A tryptophan on a β-strand, with aliphatic side chains and acidic loops nearby, marks this site on the tRNA threonylcarbamoyladenosine biosynthesis protein TsaE.

Target sequence: MEAPHDPSPPPPPPGQLPTPRPAATAARTVTVETADQMRELGRRLAAVLRAGDLVLLTGELGAGKTTLTRGLGAGLAVRGDVTSPTFVIARVHPPLGEGPPLVHVDAYRLGGGLEEMEDLDLDVSLPESVVVVEWGEGRVEELTEDRLHVVIERASGDATGPGVDERVVRLTGVGPRWVGAELPTL

Starting binder, 63 residues in three helices: MSDEEVFVAYVTAYWEYQRRGGRLSWKTFRRRFLEAFREIERELGPGIPPAAMMEELRRRLLQ

Predicted starting complex, target first:
Amino acid sequence: MEAPHDPSPPPPPPGQLPTPRPAATAARTVTVETADQMRELGRRLAAVLRAGDLVLLTGELGAGKTTLTRGLGAGLAVRGDVTSPTFVIARVHPPLGEGPPLVHVDAYRLGGGLEEMEDLDLDVSLPESVVVVEWGEGRVEELTEDRLHVVIERASGDATGPGVDERVVRLTGVGPRWVGAELPTL
Amino acid sequence: MSDEEVFVAYVTAYWEYQRRGGRLSWKTFRRRFLEAFREIERELGPGIPPAAMMEELRRRLLQ
Repeated sequence: MEAPHDPSPPPPPPGQLPTPRPAATAARTVTVETADQMRELGRRLAAVLRAGDLVLLTGELGAGKTTLTRGLGAGLAVRGDVTSPTFVIARVHPPLGEGPPLVHVDAYRLGGGLEEMEDLDLDVSLPESVVVVEWGEGRVEELTEDRLHVVIERASGDATGPGVDERVVRLTGVGPRWVGAELPTL
Repeated sequence: MSDEEVFVAYVTAYWEYQRRGGRLSWKTFRRRFLEAFREIERELGPGIPPAAMMEELRRRLLQ
């Protein structure tokens, strides 16, 4: 009995998938059931991040973007509370020790146009930092070629059970930095 | 491109610029970025796809 196809894609299965393209990058999907798990995922993500990494973090308001970033900041051992940048576009969190700083950017704050960029003072070397950009809507993935894209989606609109609010987190590493990378799970 | 998309493009370009050894300050690089962005829109039209905009920005800013 022969394999139904050469080492390339097997003919019978392709017809059942909507025109998928194989990812050229690392990818991982993680189910997250609690805020504590979201923070832990962020902490584990920090273990694979390096100075110079760019993280694009997408999700609706309240989906868990800042919770994930808080976990990431804890994993990088940065100074200060990581909270959504309120009336500023970006905040720099210096490391407590030898690690890279965290630069936390909230692109939602540009509602008043690019003039708000003049309030930013990114007196930090971005290639020596981990940069997290929170993004809610729109298409930012075409703007970068070397990034970790993190998408947080709610699983359902309804609350279920006490304190449980499920999310699906999709991690996609794009570019030479991420080829063959092992992305975390819980 | 929306203002949010332009901002992300700016952060990305500045990050790449610094990684290539560029030393302009945030404010100086921002001015060059905005100038380049407007020139590209003038030359290629405001409907330019974001990926093509980034390619042109990189060509002009990162040399």

Every structure here is modelled, and every outcome is predicted from the model rather than measured. Substitutions are made in the binder, and each mutant is compared with the baseline, the best design so far.

Problem: What does p.Arg19Phe do in helix 1?

Solution: It is predicted to be tolerated, and the baseline stays. The ring keeps arginine's contact with target Pro127 and adds Gly52, to no evident benefit.

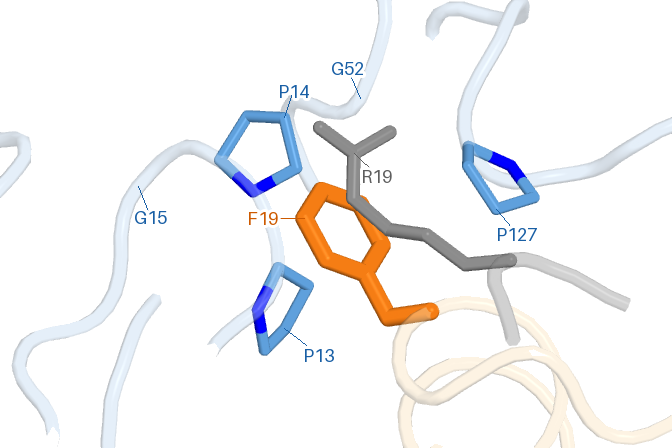
Binder p.Arg19Phe near target Gly52 and Pro127, with the old side chain gray, the new orange and target residues blue. The close-ups each come from a single predicted structure, whose polar contacts are dashed; the text follows the consensus of the predictions, so the two can differ.

Problem: How does p.Glu4Phe fare, early in helix 1?

Solution: Predicted affinity is similar, so it is not kept. Phenylalanine retains target Ala107 and Trp135 and reaches Val133 and Val140, but the broader hydrophobic contact earns nothing.

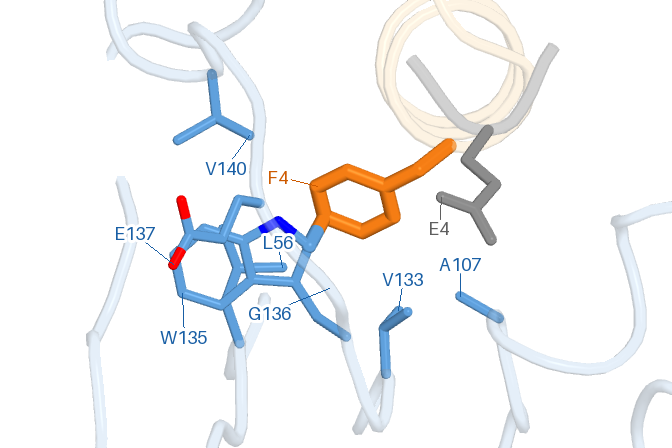
Binder p.Glu4Phe near target Ala107, Val133, Trp135 and Val140.

Problem: What follows from p.Arg58Gln in helix 3?

Solution: It is expected to be neutral and is set aside. Arginine's hydrogen bond to the target Leu143 backbone disappears, perhaps offset by a new one from binder Asp3 to target Gly113.

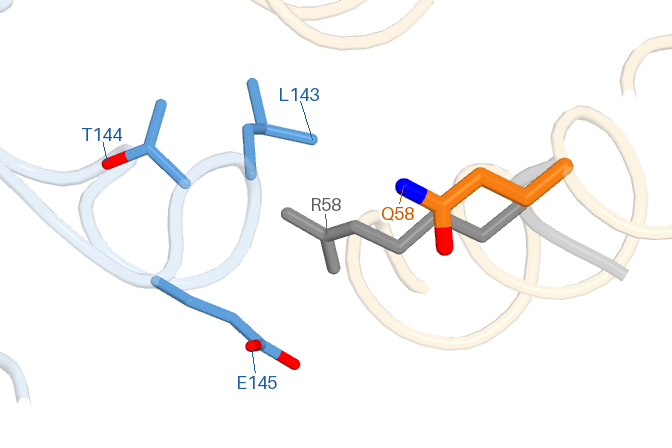
Binder p.Arg58Gln near target Leu143.

Problem: What about p.Glu4Leu/p.Arg19Gln?

Solution: The pair is predicted to be tolerated, leaving the baseline unchanged. Leucine keeps target Ala107 but loses Trp135, and glutamine only grazes target Pro127, so neither original side chain seems essential.

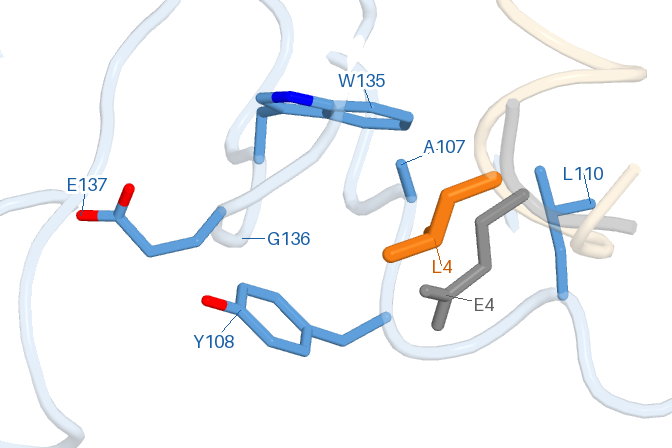
Binder p.Glu4Leu near target Ala107 and Trp135.

Problem: How does p.Val8Asn in helix 1 affect the complex?

Solution: It is predicted to destabilize it greatly and is rejected. Valine rests against target Trp135, Val140 and Leu143, whereas the mutant cannot be placed reliably. Burying a polar amide there is probably costly.

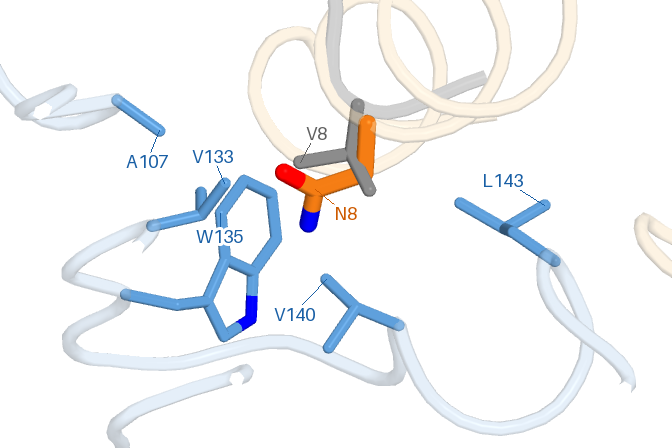
Binder p.Val8Asn, overlaid on the baseline pose, near target Trp135, Val140 and Leu143.

Problem: What happens with p.Tyr14Trp/p.Trp26Ser, in helices 1 and 2?

Solution: The pair is expected to enhance affinity and becomes the baseline. Binder Trp14 keeps tyrosine's contact with target Leu126 and adds packing and a backbone hydrogen bond at Leu122. Binder position 26 trades packing on target Met117, Leu120 and Leu122, and bonds to the Met117 and Leu120 backbones, for hydrogen bonds to Asp121 and the Leu122 backbone. A small polar residue plausibly suits this acidic loop, but neither substitution is tested alone.

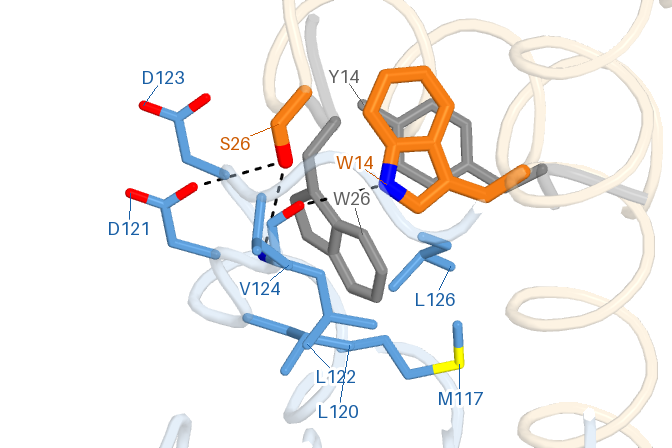
Binder p.Tyr14Trp/p.Trp26Ser near target Asp121, Leu122 and Leu126.

Problem: What does p.Phe7Val do in helix 1?

Solution: It is predicted to be advantageous and is carried forward. Phenylalanine touches target Ile89, Val105, Leu110, Met117 and Leu120, while valine meets Ala107. Reduced contact does not explain the gain, though a smaller residue may let the helix settle better.

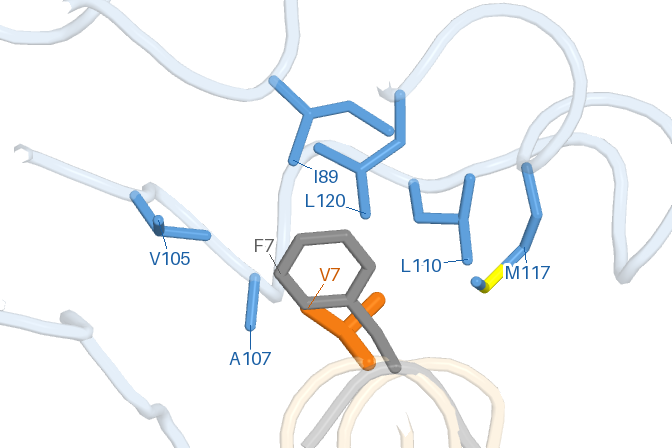
Binder p.Phe7Val near target Val105, Ala107 and Met117.

Problem: How does p.Asp3Gly/p.Glu4Gln compare?

Solution: Predicted affinity hardly moves, so the baseline stands. Glycine gives up aspartate's hydrogen bond to target Gly113. Glutamine loses target Trp135 but preserves the bonds that glutamate now makes to the Gly136 and Glu137 backbones.

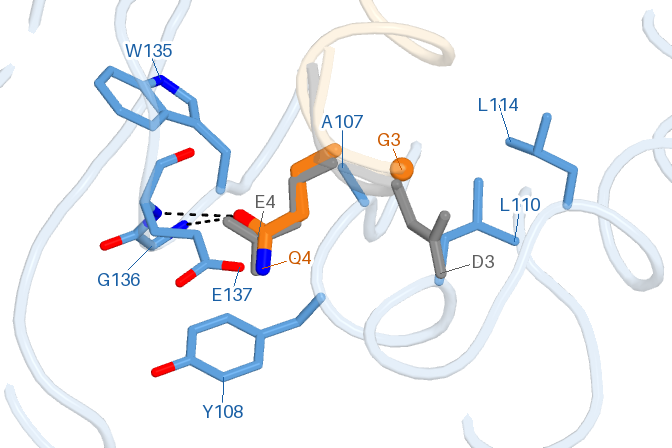
Binder p.Asp3Gly/p.Glu4Gln near target Leu110, Gly136 and Glu137.

Problem: What comes of p.Glu4Asp/p.Leu34Pro?

Solution: It is predicted to be severely damaging and is dropped. Binder Leu34 lies against target Met117 in the baseline, but the mutant has no dependable pose. Proline may disrupt helix 2, although the shorter aspartate could contribute.

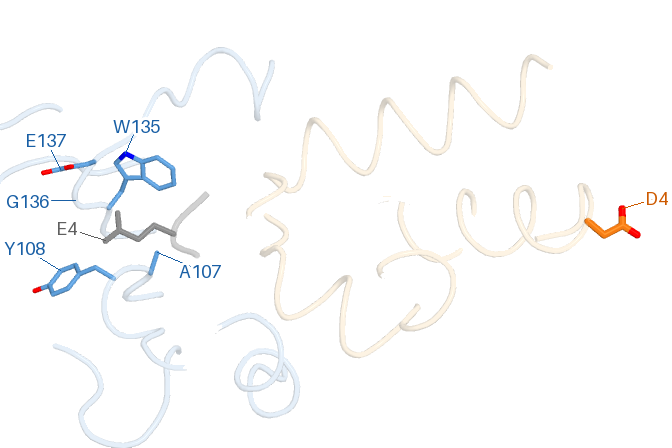
Binder p.Glu4Asp, overlaid on the baseline pose, near target Tyr108 and Trp135.

Problem: What is the effect of p.Arg23Lys in a binder loop?

Solution: Expected affinity is about the same, and arginine stays. Both residues are positively charged, and neither engages the target consistently.

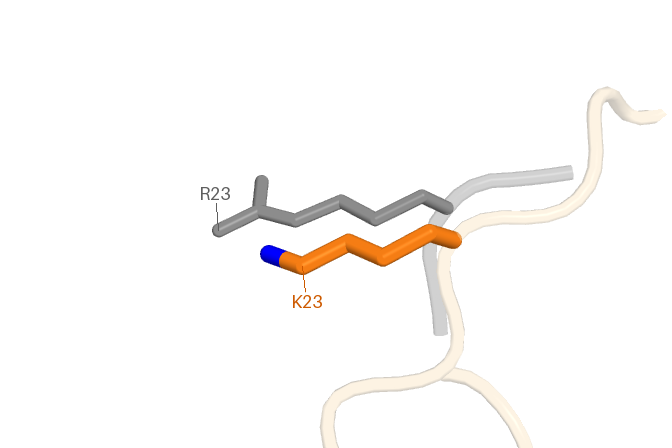
Binder p.Arg23Lys, with no target residue close enough to draw.

Problem: How does p.Gln18Tyr/p.Phe37Trp fare, in helices 1 and 2?

Solution: Predicted affinity is much lower, and the pair is discarded. Either ring at binder position 37 touches target Leu114. Tyrosine keeps target Pro127 but forfeits glutamine's hydrogen bonds to the Val124 and Leu126 backbones, a plausible cause.

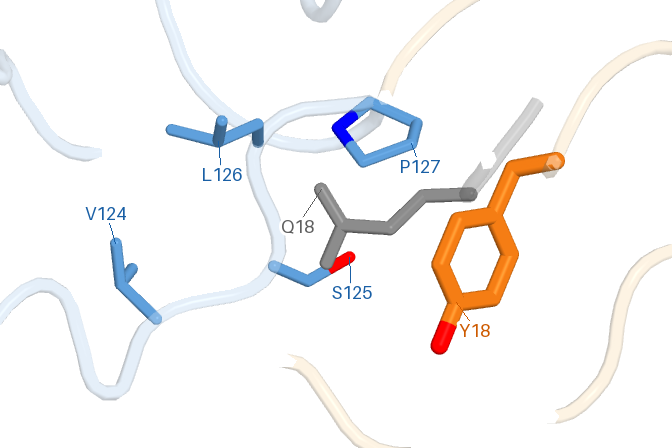
Binder p.Gln18Tyr near target Val124, Leu126 and Pro127.

Problem: What about p.Val7Phe/p.Trp14Phe?

Solution: It is expected to reduce affinity sharply and is not kept. Binder Phe7 restores bulk against target Val105, Leu110, Met117 and Leu120, already less favored than valine. Binder Phe14 still meets target Leu122 and Leu126 but lacks the indole NH for bonding to the Leu122 backbone. Both changes may matter.

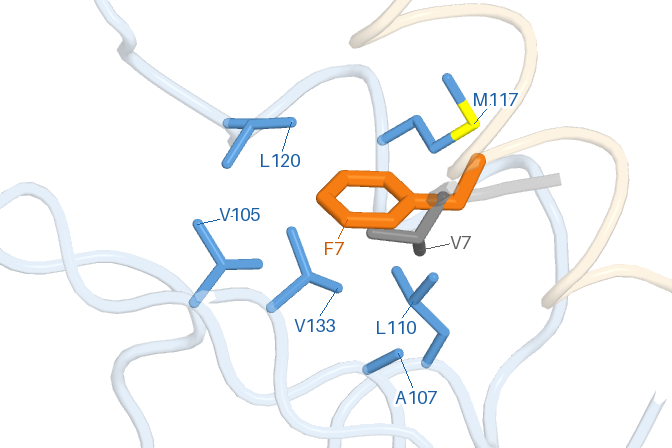
Binder p.Val7Phe near target Val105, Leu110, Met117 and Leu120.

Problem: What does p.Glu4Trp/p.Ser26Asn do?

Solution: It is predicted to be tolerated, without displacing the baseline. Tryptophan lies along target Glu134 to Glu137 in place of glutamate's hydrogen bonds. Asparagine bonds to the target Leu122 backbone instead of Asp121, and these exchanges appear to balance.

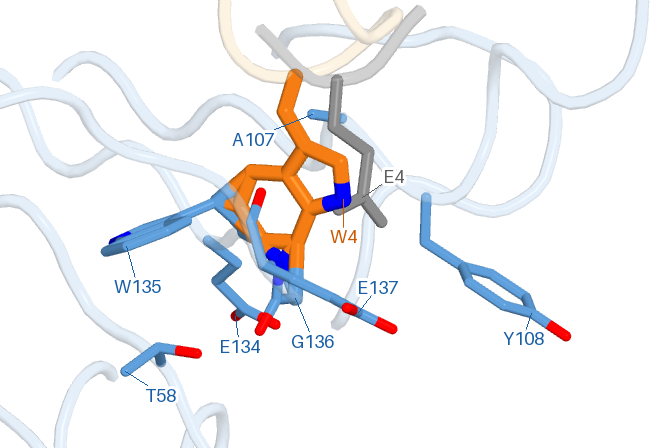
Binder p.Glu4Trp near target Glu134, Trp135 and Glu137.

Problem: What follows from p.Val6Ala in helix 1?

Solution: The predicted effect is neutral, so valine remains. Alanine scarcely reaches target Leu114 and Met117, suggesting that valine's packing there contributes little.

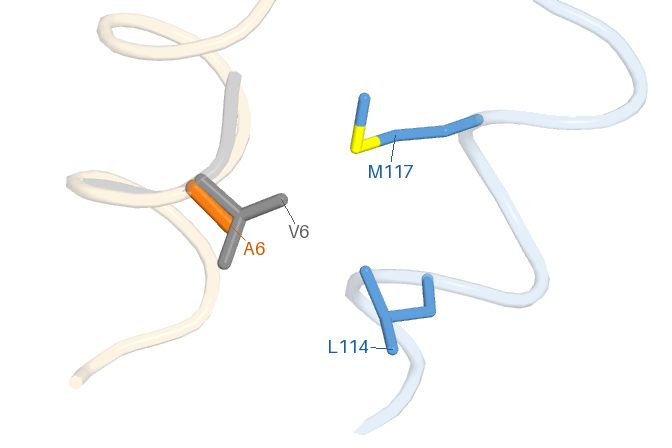
Binder p.Val6Ala near target Leu114 and Met117.

Problem: How does p.Val6Phe/p.Gln18His compare?

Solution: It is predicted to destabilize the complex markedly and is rejected. Phenylalanine, like valine, meets target Leu114 and Met117. Histidine loses the bonds to target Val124 and Leu126, and binder Trp14 loses its bond to target Leu122. These losses may be responsible, though crowding by phenylalanine is also possible.

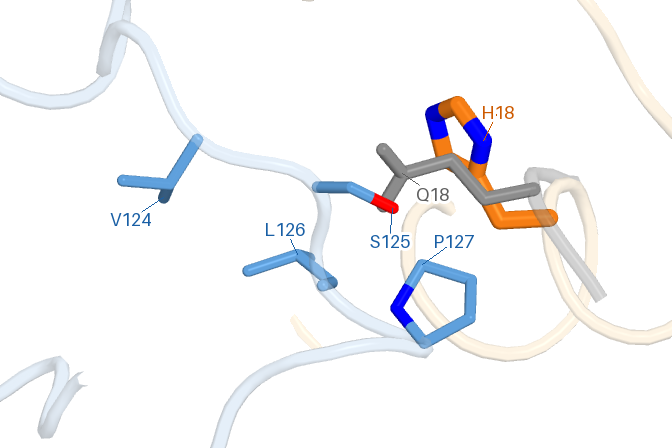
Binder p.Gln18His near target Val124, Leu126 and Pro127.

Problem: What happens with p.Gln18Arg/p.Ala51Gln?

Solution: Predicted affinity is far lower, and the baseline holds. Binder Gln51 in helix 3 makes fuller contact with target Glu142, but arginine fails to reproduce the bonds to target Val124 and Leu126. Glutamine's length and its amide, both donor and acceptor, seem suited to that backbone.

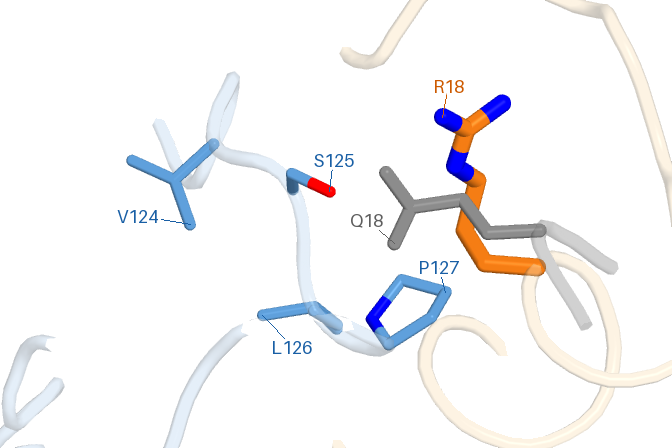
Binder p.Gln18Arg near target Val124, Leu126 and Pro127.

Problem: What is the effect of p.Val8Lys?

Solution: It is predicted to be highly damaging and is dropped. Lysine keeps target Trp135, loses Leu143 and bonds to the Glu134 backbone, while binder Gln18 loses its hydrogen bonds. Accommodating a charge in this hydrophobic patch may shift the helix.

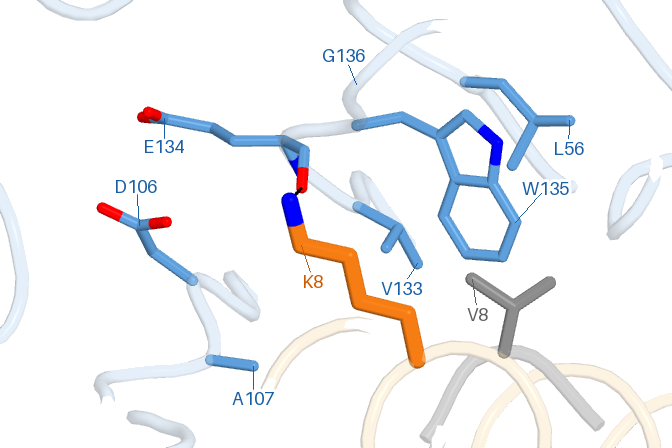
Binder p.Val8Lys near target Ala107, Glu134 and Trp135.

Problem: How does p.Thr12Ile/p.Leu44Tyr fare, in helices 1 and 2?

Solution: It is expected to enhance affinity greatly and becomes the baseline. Isoleucine, like threonine, touches target Thr144, and binder position 44 has no lasting target contact before or after. Binder Val8 exchanges target Leu143 for Val133, and binder Val11 gains target Val105. Helix 1 may sit better on the hydrophobic strands, but the credit cannot be assigned to either substitution.

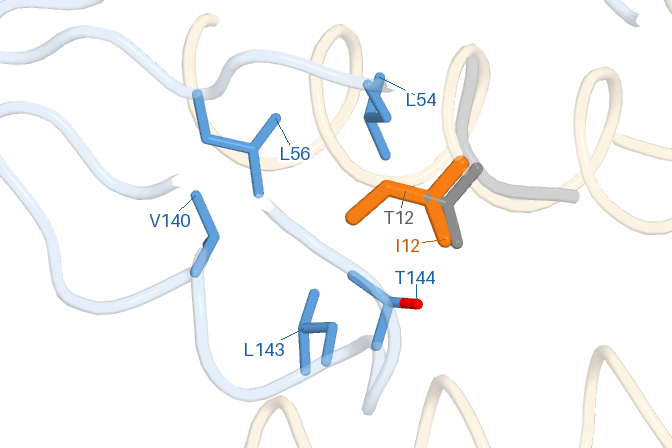
Binder p.Thr12Ile near target Leu54, Leu56 and Thr144.

The best design overall carries p.Phe7Val/p.Thr12Ile/p.Tyr14Trp/p.Trp26Ser/p.Leu44Tyr, with a confidently modelled interface and much higher predicted affinity than the start.

Final sequence: MSDEEVVVAYVIAWWEYQRRGGRLSSKTFRRRFLEAFREIEREYGPGIPPAAMMEELRRRLLQ

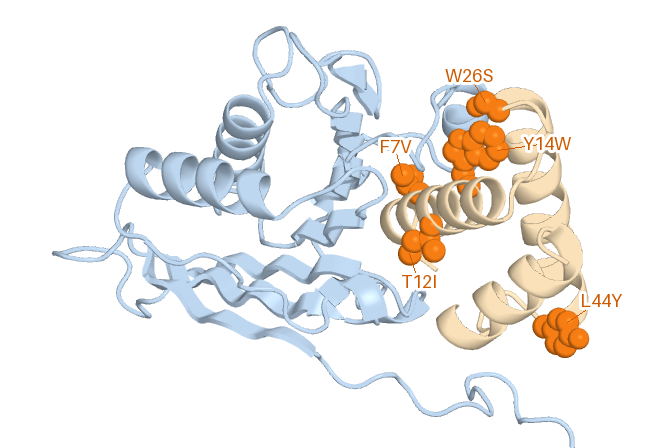
The final complex, with the target pale blue, the binder pale orange and substituted side chains as orange spheres.

The predictions favor a binder whose first helix lays aliphatic side chains on the surface around target Trp135. That means valine rather than phenylalanine at binder position 7, valine at 8, and isoleucine at 12, the last tested only alongside Tyr44. They also favor hydrogen bonds to the target loop from Asp121 to Leu126, supplied by binder Trp14, Gln18 and a small polar residue at 26, although this evidence comes from paired substitutions.

Binder positions 4 and 19 accept varied side chains without predicted gain. The models disfavor asparagine or lysine at 8 and, less certainly, replacing Gln18 or putting proline into helix 2. Extra contact alone is a poor guide to predicted affinity at this site.